Shaping a nanobody against a polymerase nucleotidyl transferase domain-containing protein

The site on this target, a polymerase nucleotidyl transferase domain-containing protein from Alphaproteobacteria, poses a mixed chemical problem. Tryptophans and prolines lie close to charged side chains and backbone groups, so a binder has to cover greasy rings without leaving polar atoms short of partners.

Target sequence: MYRTLARRKADAAESRQAAVVALSARLHAFARERGGRFLLYGSAARGTMRHDSDVDLLLDFPPEVEADAWRFAEDLCTASGIESDILPLAWCTPAFAERILPQAMVLG

Starting nanobody (VHH): QLQLVESGGGLVQAGGSMRLSCAASGSVGGYYTGWHRQAPGKQRELVAAISDRGTDYDDSVKGRFTISRDNTKNTVYLQMNSLKVEDTAVYYCARLDRALYGIVYWGQGTQVTVSS

Predicted starting complex, target first:
Amino acid sequence: MYRTLARRKADAAESRQAAVVALSARLHAFARERGGRFLLYGSAARGTMRHDSDVDLLLDFPPEVEADAWRFAEDLCTASGIESDILPLAWCTPAFAERILPQAMVLG
Amino acid sequence: QLQLVESGGGLVQAGGSMRLSCAASGSVGGYYTGWHRQAPGKQRELVAAISDRGTDYDDSVKGRFTISRDNTKNTVYLQMNSLKVEDTAVYYCARLDRALYGIVYWGQGTQVTVSS
């Protein structure tokens, strides 16, 4: 039986959200081990991902860990077939940070 | 390796204008370029950024500052209009290299002093 386009998109969205739950656990573990945090925001954090949604992440790590955290997060998302949008917290304007931090899911 | 060459800082009266330039040399890879500033006794903060996706500004400078770039010259500009005393700071050009997992290159910084 063929699935409709709408059903295929809904199934893909559910799968993507489930993948984000799994990768969040791994991001959490990394952050606890290395002494920092990821801040997940956007549709992934709200649980409202569509079939084509990105994972939006801010990095809040000591400078010596930041590149490792970036690589870990990017590689993890790529392995899951999900595009990531990664930015260090220091590269957020104060205004943007004030909007995002209250609604972010803290991992680590 | 990558060098960021800044020009344009100095002393200006409140209400005045100033343009900062940041030229990169020898650079390859993706660019996300910003102007950060550090006022006396405060932390360094991003005030304006430009990338392939557009521009972003802190609310304190929006409508007064304009960031732009010339990709053929690998140069980023910050046009600062209607300057206020609270804009006094050392301004740093910085580049975030996404291809190298977010390595940041900094310019030397240039003093902008706005007198009343």

All structures and binding outcomes here are computational estimates, and none has been measured. Residues are numbered sequentially along each chain, not by an antibody scheme.

At the start, binder residues Y32, H36, L46, A94 and L96 surround W91, in a target loop. Binder E45, D58 and D59 meet the target's T93 to A95 stretch, while CDR3 reaches the target helix bearing W70. Each trial modifies the running best, initially this design, and mutations always refer to the binder.

Trial 1. What does D58I/R95E do? D58 in CDR2 rests against target T93 and P94 and hydrogen-bonds to the backbone of A95, while R95 in CDR3 only grazes target W91.

Result: The variant is a poorer predicted binder, with no reliable pose. Isoleucine cannot make the side-chain hydrogen bond, but the charge reversal at 95 may also contribute.

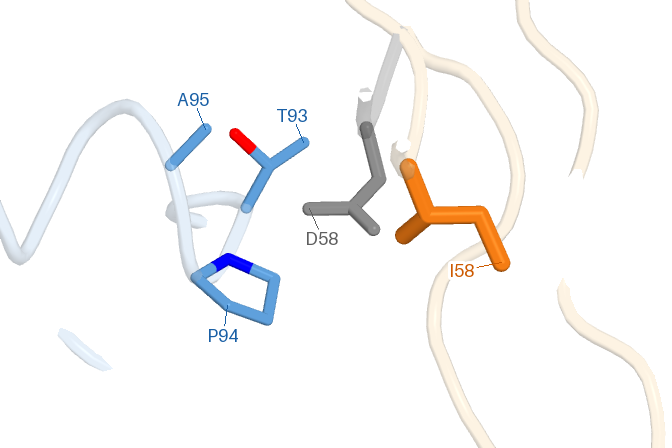
D58I beside target T93, P94 and A95, with the old side chain gray, the new one orange and target residues blue. Each close-up shows one of several predicted models, with close polar atoms joined by dashes; a bond that most other predictions lack is treated as absent in the text.

Trial 2. How does G34F/Y101M fare? G34 in CDR1 lightly brushes target W91, and Y101 in CDR3 lies against target W70, R71 and E74.

Result: The pair is predicted to be strongly deleterious, and the binder cannot be placed with confidence. Phenylalanine may crowd target W91, methionine may cover the helix less well than a flat ring, or both.

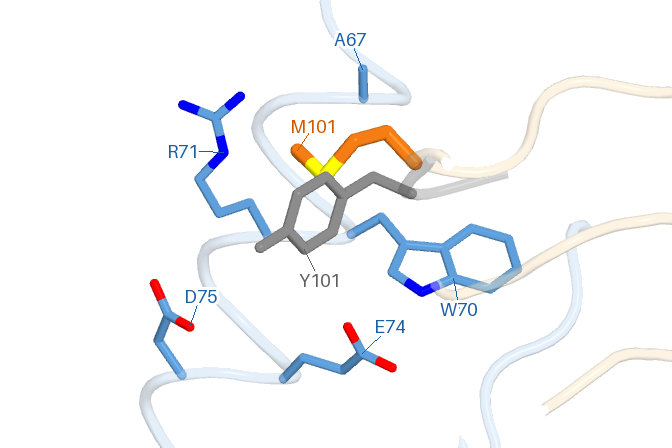
Y101M with target A67, W70, R71, E74 and D75.

Trial 3. What happens with D58M alone, which replaces the aspartate bonded to the backbone of target A95?

Result: This mutation is predicted to be deleterious. M58 only skims target T93 and P94, and the hydrogen bond is gone. Binder E45 and D59 also lose their respective contacts with target P94 and A95, suggesting that the aspartate holds this whole edge in place.

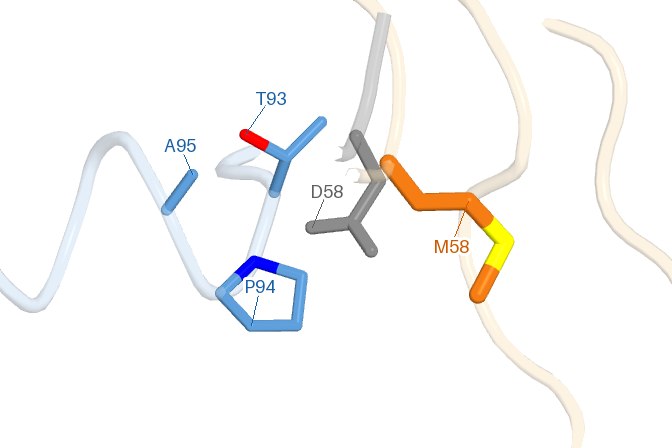
D58M with target T93, P94 and A95.

Trial 4. What is the effect of Y32W/R98E? Y32 in CDR1 contacts target L87 and W91. R98 in CDR3 leans on target W70 and hydrogen-bonds to the backbone of I86.

Result: This is a much poorer predicted binder, without a dependable pose. Glutamate may be repelled by nearby target acids such as D85, and tryptophan may be too large at 32. The two effects cannot be separated.

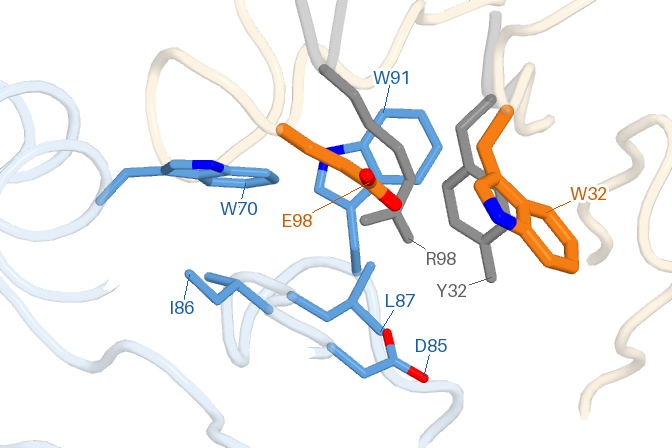
Y32W/R98E overlaid on the earlier design's pose, with target W70, D85, I86, L87 and W91.

Trial 5. What follows from L96Y/Y101I in CDR3? L96 sits against target W70, P88 and W91, and Y101 against the helix at target W70, R71 and E74.

Result: Together they are predicted to be strongly deleterious, and no convincing pose emerges. Tyrosine may overfill the leucine's space, while branched isoleucine may fit the helix badly.

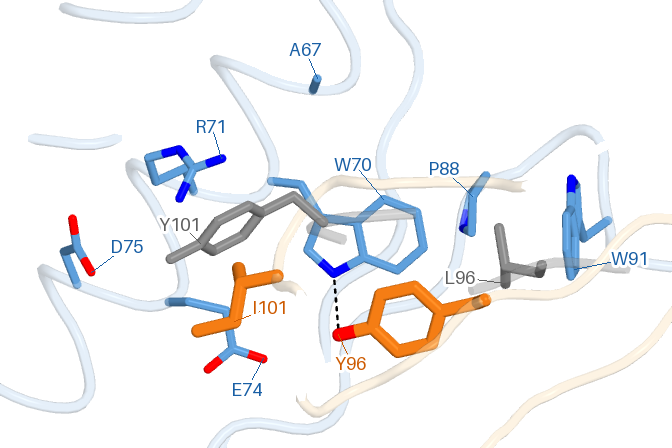
L96Y/Y101I with target residues including W70, R71, E74, P88 and W91.

Trial 6. What does G29S do at a CDR1 position that has no lasting contact with the target?

Result: The variant is a better predicted binder and becomes the running best. S29 makes no steady contact either, though binder Y101 gains one with target A67. Serine is less flexible than glycine and may steady the loop, an indirect effect that the contacts cannot establish.

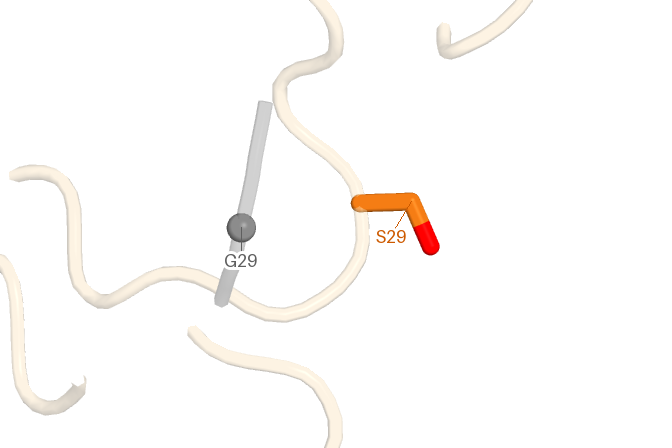
G29S with the old binder overlaid on the new pose and no target residue near enough to draw.

Trial 7. How does the design respond to L96D/I103M in CDR3? In the running best, L96 touches target P88 and W91, and I103 has no regular target contact.

Result: The prediction is strongly deleterious, with no trustworthy pose. Burying a charge against two rings is the likely cost, although I103M is not tested separately.

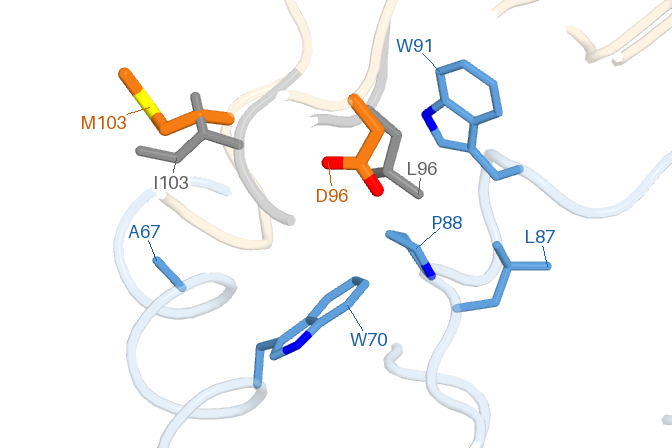
L96D/I103M overlaid on the earlier design's pose, with target A67, W70, L87, P88 and W91.

Trial 8. What comes of R53K/V104P? R53 in CDR2 makes no consistent target contact, while V104 in CDR3 rests on target W91.

Result: The pair gives a poorer predicted binder. K53 forms salt bridges with target D56 and D85, binder R98 forms one with target E74, and the binder's own D56 hydrogen-bonds to target T93. However, P104 hardly reaches target W91, binder D58 loses its packing against target T93 and P94, and binder E45 leaves P94. The new polar contacts apparently do not repay the lost packing.

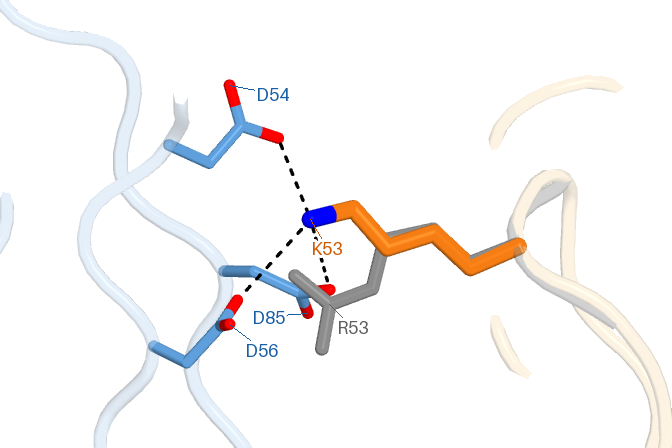
R53K with the old binder overlaid on the new pose, beside target D54, D56 and D85.

Trial 9. What about R98N, which replaces the arginine touching target W70 and the backbone of I86?

Result: R98N is predicted to be deleterious. Asparagine still contacts target W70 but lacks the bond to I86. The cost could lie in that bond, the shorter reach or the missing positive charge.

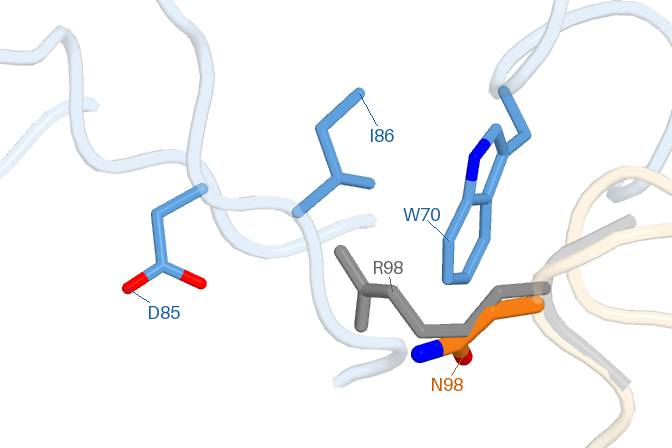
R98N with target W70, D85 and I86.

Trial 10. What does L96Y do by itself, where leucine meets target P88 and W91?

Result: It makes a much poorer predicted binder, whose pose is uncertain. This mutation is therefore damaging even without Y101I, probably because the space suits a compact aliphatic side chain and cannot take a rigid ring with a hydroxyl.

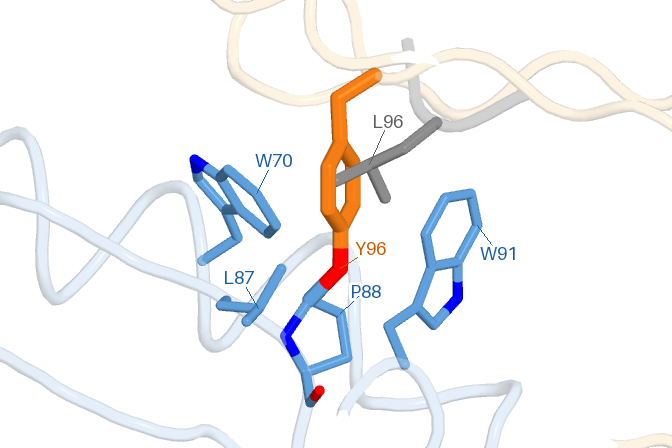
L96Y with target W70, L87, P88 and W91.

Trial 11. How does V28I/A99I turn out? Neither V28 in CDR1 nor A99 in CDR3 is in steady contact with the target.

Result: The combination is predicted to be deleterious. Neither isoleucine gains a lasting contact, so the interface offers no explanation.

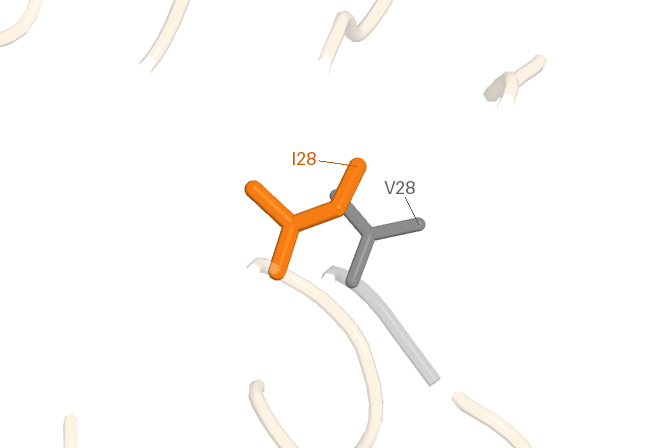
V28I, with no target residue near enough to draw.

Trial 12. What happens with D58T/G102F? D58 engages target T93, P94 and A95, and G102 in CDR3 just brushes target E66 and W70.

Result: A much poorer predicted binder follows, with no reliable placement. Threonine may fail to replace the aspartate's hydrogen bond, and phenylalanine may collide with the target helix.

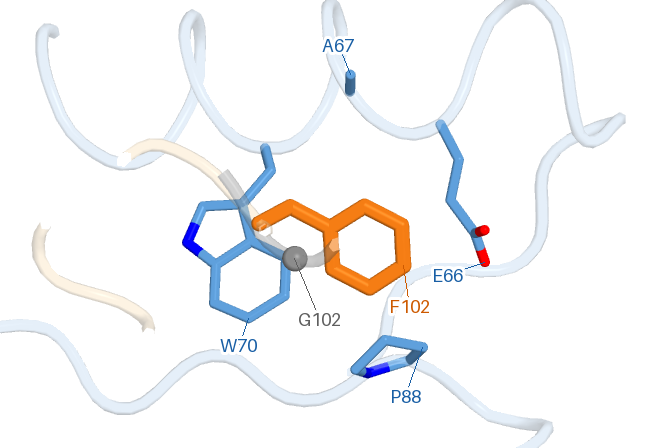
G102F with target E66, A67, W70 and P88.

Trial 13. What is the effect of L96G/V104T? Both original residues contact target W91, and L96 also meets P88.

Result: The pair is predicted to be deleterious. T104 hydrogen-bonds to target W91, but G96 only grazes that ring and loses P88. Removing the leucine's nonpolar surface plausibly outweighs the new bond.

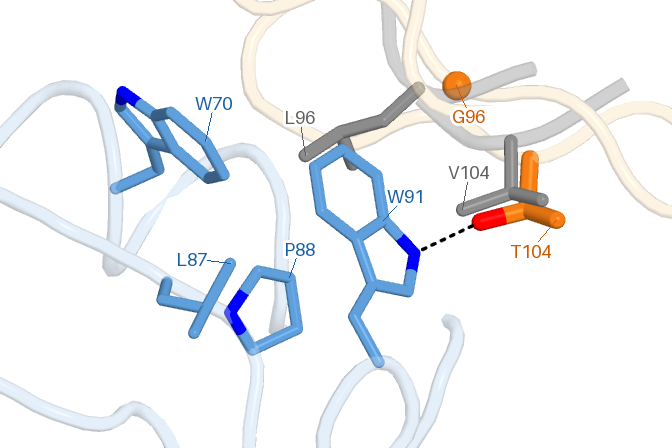
L96G/V104T with target W70, L87, P88 and W91.

Trial 14. How does R98K/V104M fare? R98 touches target W70 and bonds to the I86 backbone, and V104 lies against target W91.

Result: The pair is predicted to be beneficial and joins G29S in the running best. K98 keeps the contact with target W70 without the backbone bond, and M104 reaches both target P88 and W91. Neither mutation can be credited alone. Since lysine and asparagine both lack the bond, length or charge may be what matters at 98.

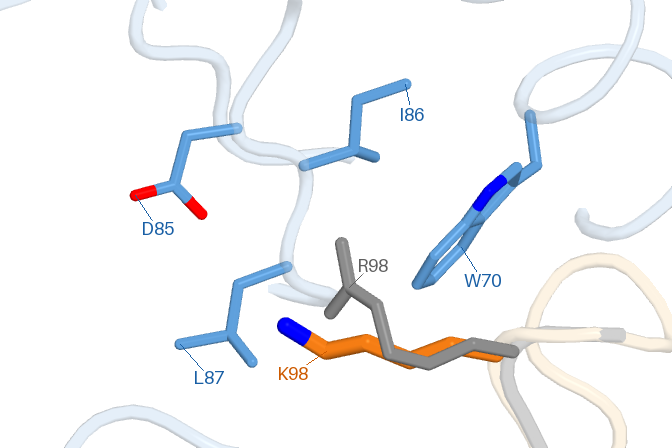
R98K with target W70, D85, I86 and L87.

Trial 15. What does M104T do, replacing the methionine that spans target P88 and W91?

Result: This is a better predicted binder and the new running best. T104 gives up target P88 but both touches W91 and hydrogen-bonds to it. A small side chain offering a polar partner seems to suit this spot, which also points to L96G as the liability in trial 13.

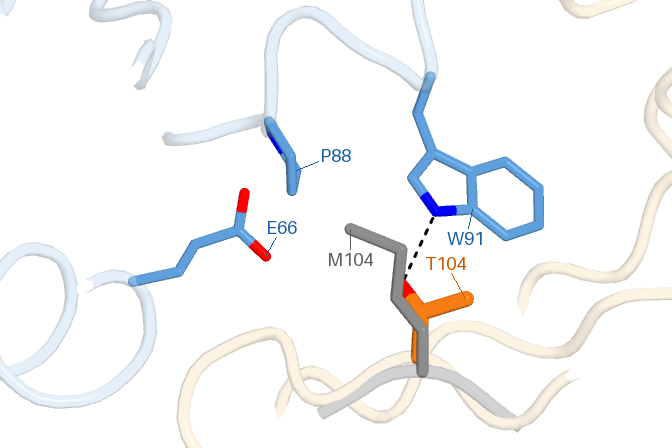
M104T with target E66, P88 and W91.

Trial 16. What follows from D58N, which puts an amide in place of the carboxylate beside target T93, P94 and A95?

Result: The mutation is predicted to be deleterious. N58 loses the backbone bond and scarcely meets target T93 and P94. Binder E45 and D59 lose their contacts as they do with D58M, although binder A49 gains one with target W91. Asparagine has nearly the same shape as aspartate, so the charged hydrogen-bond acceptor is probably what counts at the start of this target helix.

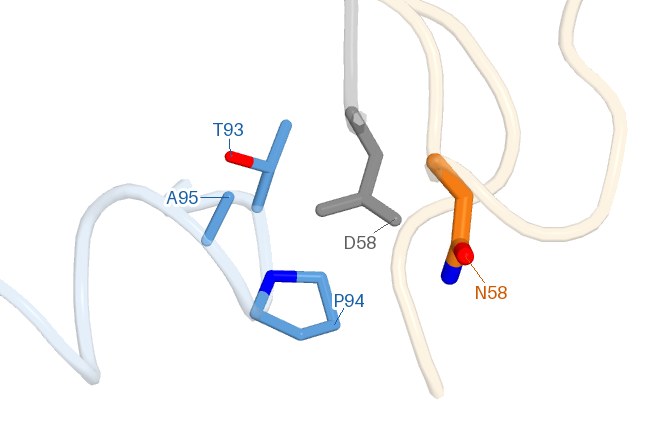
D58N with target T93, P94 and A95.

Trial 17. What does G34M do where glycine lightly touches target W91?

Result: The variant is a much poorer predicted binder and has no dependable pose. Taken with the G34F pair, this suggests that the absence of a side chain leaves room for the target's tryptophan.

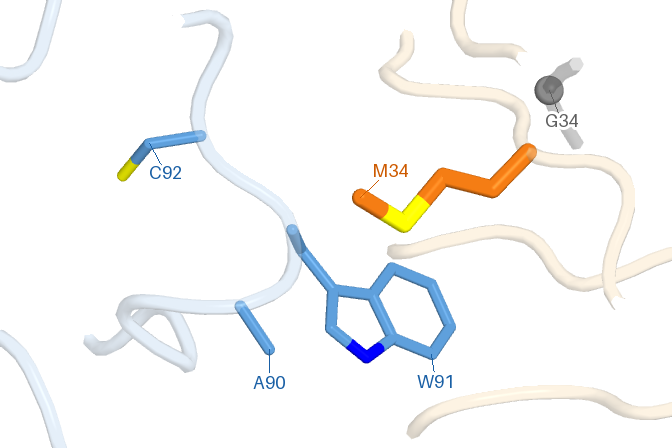
G34M with target A90, W91 and C92.

The overall best is the design from trial 15, which carries G29S/R98K/V104T relative to the start. It is a much better predicted binder than the starting nanobody, and its interface is modelled with moderate confidence.

Final sequence: QLQLVESGGGLVQAGGSMRLSCAASGSVSGYYTGWHRQAPGKQRELVAAISDRGTDYDDSVKGRFTISRDNTKNTVYLQMNSLKVEDTAVYYCARLDKALYGITYWGQGTQVTVSS

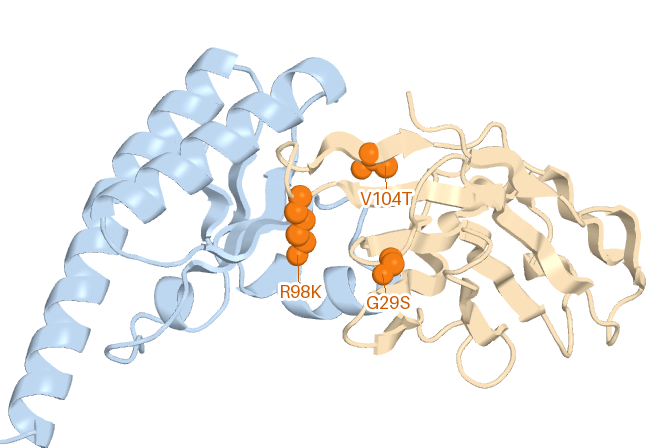
The whole final complex, with the target pale blue, the binder pale orange and side chains that differ from the start as orange spheres.

The predictions favor a snug enclosure for target W91, built from binder Y32, H36, L46, A94, L96 and T104. Position 96 does best with a medium aliphatic side chain, and at 104 a small hydrogen-bonding threonine is preferred to methionine. On one flank, they favor aspartate at binder 58, bonded to the backbone of target A95. On the other, they favor a long, positive side chain at binder 98 and retain tyrosine at 101, both against target W70, although Y101, like Y32, is only ever changed alongside another residue. Away from the interface, serine is preferred to glycine at binder 29.

The changes to avoid, by these predictions, are bulk at binder 34 and possibly 102, a ring at 96 and probably a charge or glycine there, a neutral replacement at 58, and a short or acidic side chain at 98. Extra salt bridges appear to be a poor trade when they come at the expense of packing along target W91 to P94.